The target is YigI, a bacterial medium/long-chain acyl-CoA thioesterase. The site is a set of strands and an adjoining loop, where hydrophobic side chains lie among charged, mostly acidic ones.

Target sequence: MSLTDDFKWVMNAPFLKLLGLEAVGVESGKVVSRLTVREDHHQQNGYVHAGVVGTMADHTAGAASATVMAEGFMPLTIEFKVNLLRPAVGRALVCEAKVLKAGKAVTVAESEVFAEDDNGEHKLVAKATVTLAVVPRR

The binder is a nanobody, which starts as: QVQLQESGGGLVQAGGSLRLSCAASGYTLSTYDMGWYRQAPGKEREFVAAIYVDGDTSYADSVKGRFTISRDNAKNTVYLQMNSLKPEDTAVYYCAATNIFDLLKKYWGQGTQVTVSS

Nothing here is measured: all structures and effects on binding are computed predictions. Numbering is sequential along each chain and follows no antibody scheme.

At the start, the binder's CDR3 loop lies across target V24, V32, V94 and F114, while CDR2 faces target R34 and R91. Framework residues Y37 and F47 of the binder meet target N119. Each step changes the best design so far and is compared with it.

## Step 1: T98->V + K106->R

Both changes are in CDR3. Binder T98 has no lasting target contact, while K106 forms a salt bridge with target E121. The model suggests that the pair leaves affinity higher than before, so both are carried forward.

R106 keeps the salt bridge and adds a hydrogen bond to the backbone of target G120, although binder Y37 loses its bond to target E121. Arginine's broad, donor-rich tip may explain the gain, but V98, still without steady contact, could help indirectly.

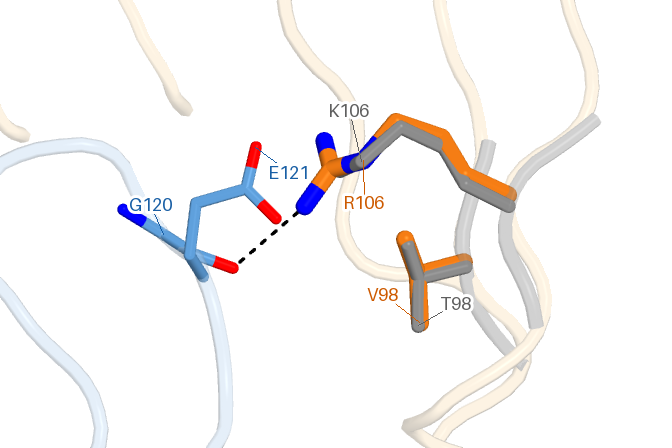
K106->R and T98->V with target G120 and E121, showing old side chains in gray, new ones in orange and target residues in blue. These views use one predicted model apiece and draw its polar contacts as dashes; the text goes by what most predictions agree on, which may be fewer bonds.

## Step 2: I100->M + R106->D

In CDR3, I100 rests on target V24 and V32, and R106 holds target G120 and E121. Carrying these changes, the binder is predicted to be far weaker than the best design so far.

The variant cannot be placed reliably on the target. Aspartate may be repelled by target E121, and flexible methionine may fit the valines less well.

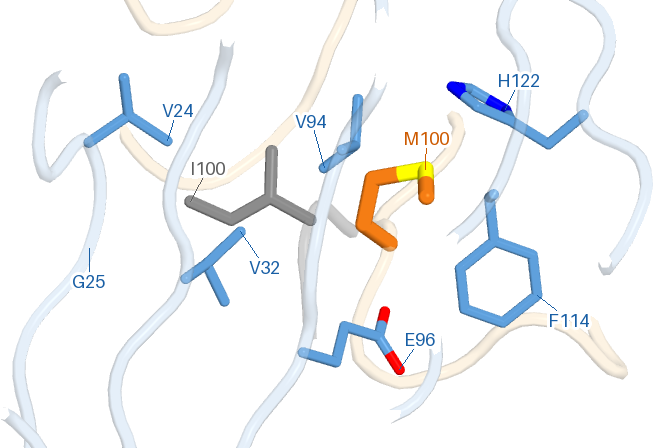
I100->M, laid onto the earlier design's pose, near target V24, V32 and V94.

## Step 3: Y52->R + D54->N

In CDR2, Y52 lies against target R34, R91 and E116, while D54 only grazes target V24 and R34. The variant is predicted to bind less avidly, and it is dropped.

R52 forms a salt bridge with target E116 but sits near both target arginines, whose repulsion may outweigh it. N54 finds no steady partner, binder V53 leaves target V24, and binder D33 loses a salt bridge to target R34.

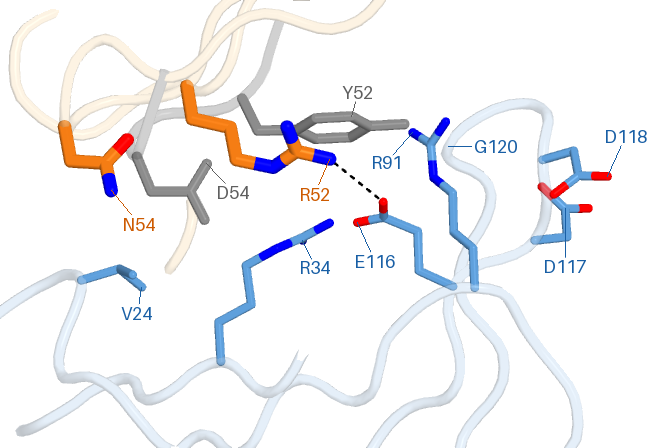
Y52->R and D54->N with target V24, R34, R91 and E116.

## Step 4: L103->Q

L103 in CDR3 nestles among target V94, E96, F114 and H122, with its backbone hydrogen-bonded to that glutamate. The model suggests that glutamine leaves affinity far lower than before.

Q103 keeps those neighbours and even adds hydrogen bonds to target H122. The likely cost is burying a polar amide against valine and phenylalanine: new bonds need not repay the loss of surrounding water.

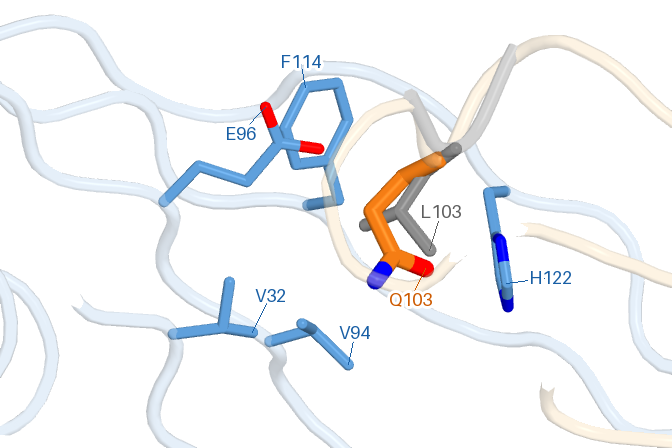
L103->Q among target V94, E96, F114 and H122.

## Step 5: D56->Y + I100->Y

D56 in CDR2 forms a salt bridge with target R91, and I100 in CDR3 covers target V24 and V32. With both tyrosines, the binder is expected to be much weaker.

No dependable binding geometry emerges. A ring may be too bulky at position 100, and position 56 gives up its charge, but these effects cannot be separated.

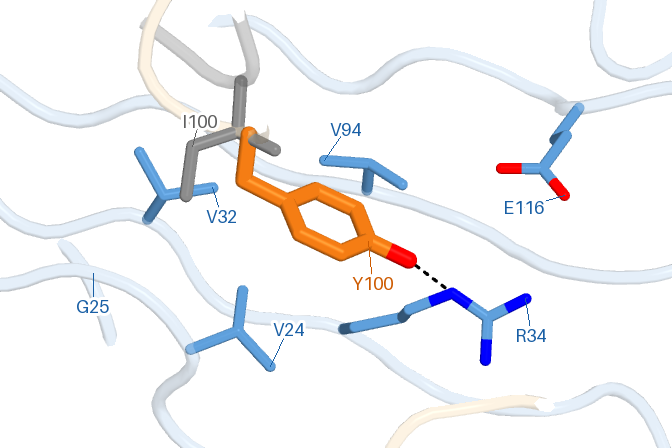
I100->Y near target V24, V32 and R34.

## Step 6: T28->G + D54->N

T28 in CDR1 makes no steady contact, and D54 in CDR2 skims target V24 and R34. This variant is predicted to bind more avidly, and it becomes the best design so far.

N54 hydrogen-bonds to target E22 and leans on target V24. Binder Y52 gains hydrogen bonds to target R91 and E116, while binder D33 and D56 lose their salt bridges. A neutral amide plausibly suits the nearby glutamate, though it found no partner alongside R52 in step 3. G28 has no steady contact, and its share is unknown.

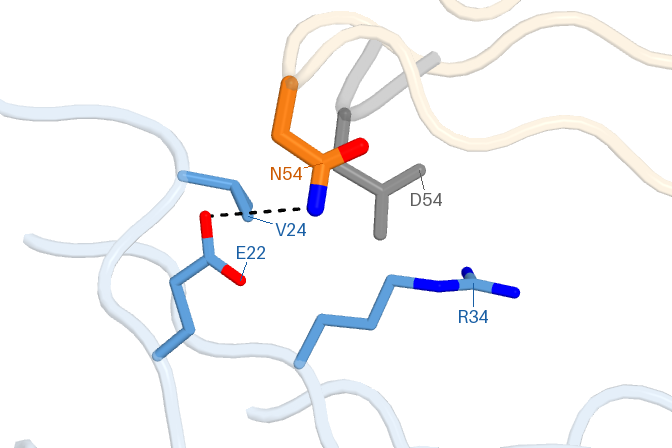
D54->N with target E22, V24 and R34.

## Step 7: L103->F + R106->I

In CDR3, L103 occupies the patch around target V94 and F114, and R106 bonds to the backbone of target G120. The model suggests that these changes leave affinity far lower.

The complex is too uncertain for contacts to be read. Phenylalanine may crowd the space that leucine fills, and isoleucine's side chain cannot donate a hydrogen bond.

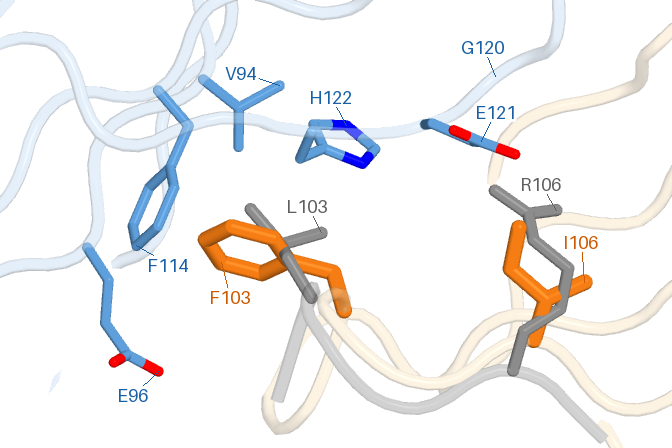
L103->F and R106->I with target V94, F114, G120 and E121.

## Step 8: A50->D + S58->R

A50 and S58, both in CDR2, each just brush target R91. Carrying this pair, the binder is predicted to be weaker than the best design so far.

D50 forms a salt bridge with target R91. R58 lies against the same arginine and hydrogen-bonds to the backbone of target D118. Binder F47 and N54 lose their packing against target R91 and V24, respectively. These mixed contacts do not reveal which change is costly.

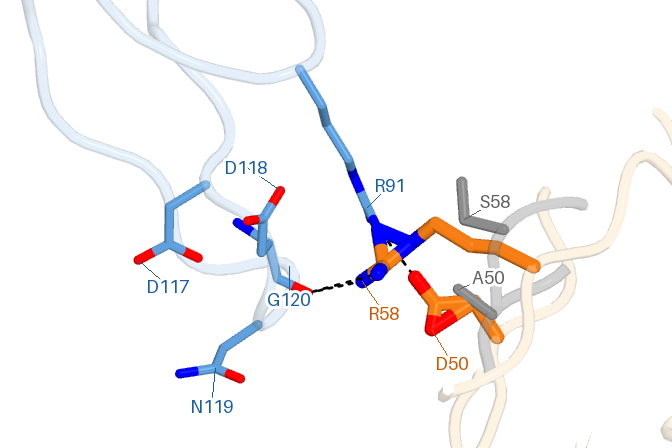
S58->R and A50->D near target R91 and D118.

## Step 9: F101->T

The ring of F101 in CDR3 spreads over target G25, E27, K30 and V32. The threonine variant is expected to bind far less avidly.

It has no trustworthy placement. A small polar side chain probably cannot cover the flat surface that a glycine leaves open on a strand.

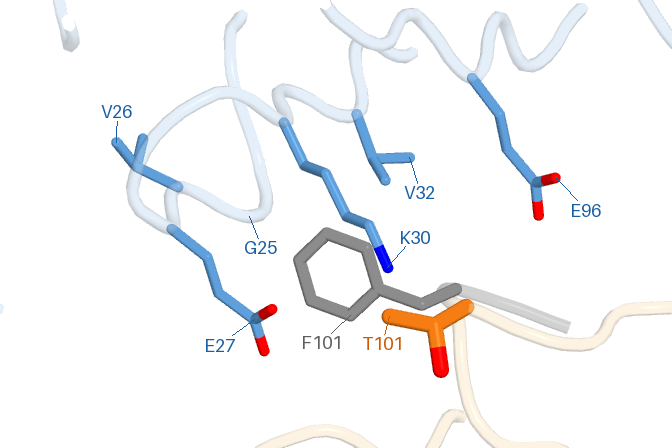
F101->T, overlaid on the earlier design's pose, with target G25, E27, K30 and V32.

## Step 10: F101->L

Leucine now replaces the same binder ring over target G25 and V32, keeping the position hydrophobic. The model suggests that this leaves affinity much lower than before.

Again no clear complex forms in the prediction. Hydrophobicity alone seems insufficient, which points to the ring's size and flatness.

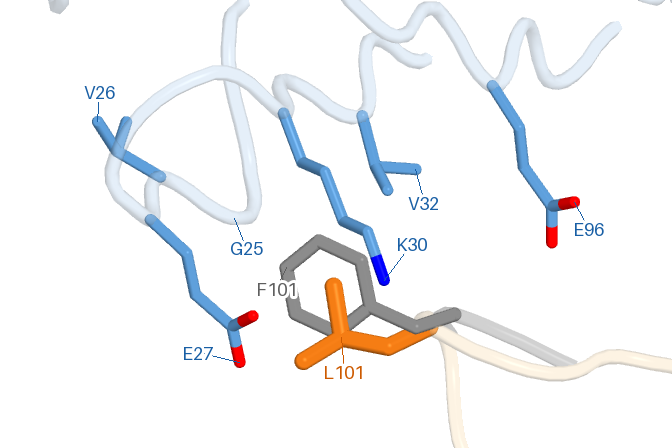
F101->L, overlaid on the earlier design's pose, with target G25, E27, K30 and V32.

## Step 11: N54->D + R106->K

These changes restore starting residues. Binder N54 touches target E22 and V24, and binder R106 bonds to target G120. With both reversed, the binder is expected to be weaker.

D54 pairs with target R34, K106 with target E121, and binder D56 with target R34 and R91. However, the hydrogen bonds to target E22 and G120 disappear, as do those from binder Y52. That network may be worth more than salt bridges, which water can screen.

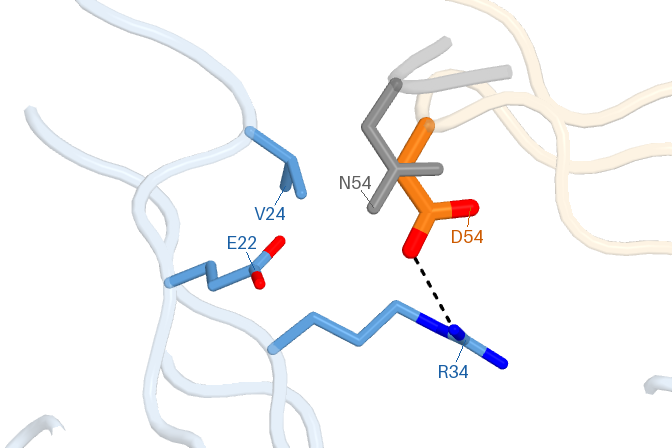
N54->D with target E22, V24 and R34.

## Step 12: A50->D + D102->K

A50 in CDR2 hardly reaches target R91, while the backbone of D102 in CDR3 hydrogen-bonds to target E96. The variant is predicted to bind much less avidly.

K102 loses that bond, and binder I100 slips off target V24, suggesting a shifted CDR3. D50 pairs with target R91 but also approaches the like charge of target E116, so both changes may cost something.

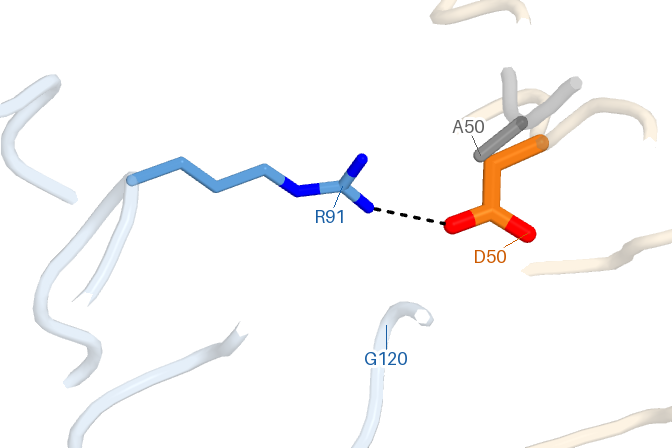
A50->D with target R91 and G120.

## Step 13: S58->R

Binder S58, in slight contact with target R91, now changes alone. The model suggests that arginine leaves affinity higher than before, and it is kept.

R58 hydrogen-bonds to the backbone of target D118 and packs against target R91 despite their like charges, as flat arginine tips can. This apparently outweighs packing lost by binder F47 and N54. Step 8 differs only by A50->D, which therefore looks responsible for the setback there.

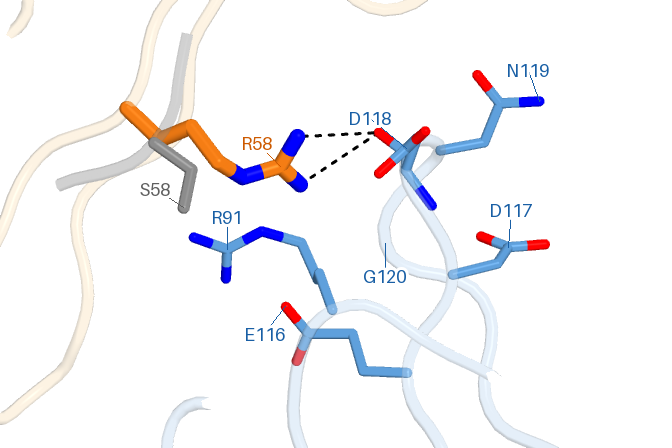
S58->R beside target R91, D118 and N119.

## Step 14: Y52->F + F101->D

Y52 in CDR2 rests on target R34 and hydrogen-bonds to target R91 and E116, while F101 in CDR3 covers the patch around target G25. Carrying both changes, the binder is predicted to be far weaker.

Its position on the target is unresolved. F52 lacks the bonding hydroxyl, and D101 would bring negative charge near target E27. Given steps 9 and 10, losing the ring at 101 could be enough.

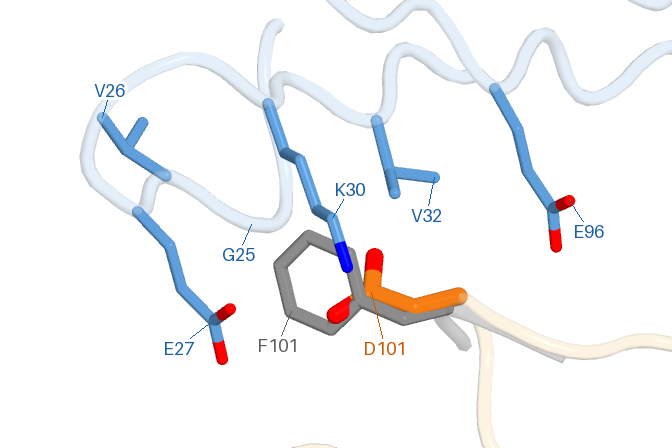
F101->D, laid onto the earlier design's pose, near target G25, E27 and K30.

## Step 15: Y52->F + L103->N

Binder Y52 bonds to target R91 and E116, and binder L103 sits against target V94 and F114. This variant is expected to bind far less avidly.

No reliable interface is predicted. Asparagine probably suits the hydrophobic patch poorly, as glutamine does, so the cost of removing the tyrosine hydroxyl remains unknown.

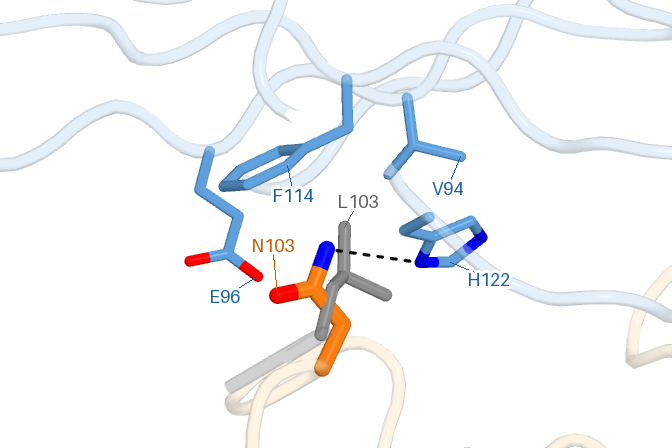
L103->N with target V94, E96, F114 and H122.

## Step 16: R106->L

R106 in CDR3 hydrogen-bonds to the backbone of target G120. The model suggests that leucine here leaves affinity much lower.

The variant finds no convincing fit. Leucine has neither a side-chain donor nor a positive charge, and this acidic edge of the target plausibly favors both.

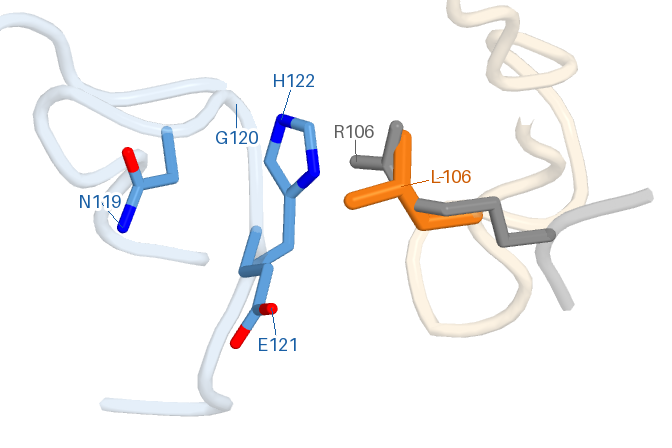
R106->L near target N119, G120, E121 and H122.

## Step 17: N54->S + F101->N

N54 in CDR2 bonds to target E22, and F101 in CDR3 lies over target G25, E27, K30 and V32. With these changes, the binder is expected to be much weaker.

The prediction is too unsure to supply contacts. Serine may be too short to reach target E22, but the outcome matches every other replacement of binder F101.

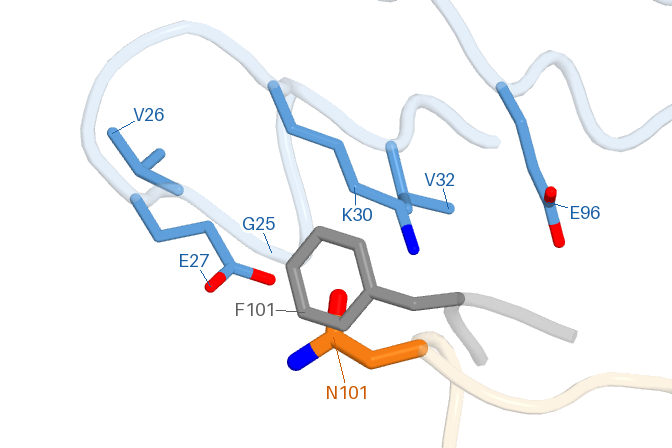
F101->N with target G25, E27, K30 and V32.

## The resulting design

The best design overall carries T28->G + D54->N + S58->R + T98->V + K106->R. It is predicted to bind far better than the start, and its interface is modelled with confidence.

Final sequence: QVQLQESGGGLVQAGGSLRLSCAASGYGLSTYDMGWYRQAPGKEREFVAAIYVNGDTRYADSVKGRFTISRDNAKNTVYLQMNSLKPEDTAVYYCAAVNIFDLLKRYWGQGTQVTVSS

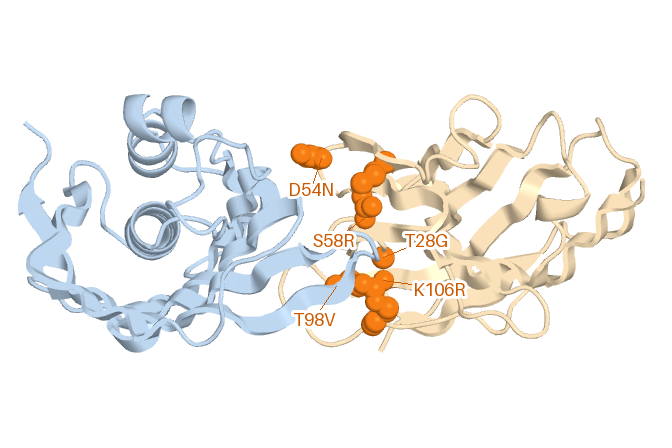
The final complex, with the target pale blue, the binder pale orange and side chains that differ from the start as orange spheres.

The predictions favor a hydrophobic CDR3 core: phenylalanine at binder position 101 over target G25 and V32, and leucine at 103 against target V94 and F114. Binder I100 and D102 also seem worth keeping, though they change only in pairs.

Around that core, the predictions favor hydrogen bonds: arginines at binder positions 106 and 58 reaching the backbone of target G120 and D118 and, less certainly, asparagine at 54 for target E22 and tyrosine at 52 for target R91 and E116. They disfavor smaller side chains at binder position 101, polar ones at 103, aspartate at 50 and loss of the positive donor at 106. On this charged surface, a new salt bridge alone is a poor guide to better predicted binding.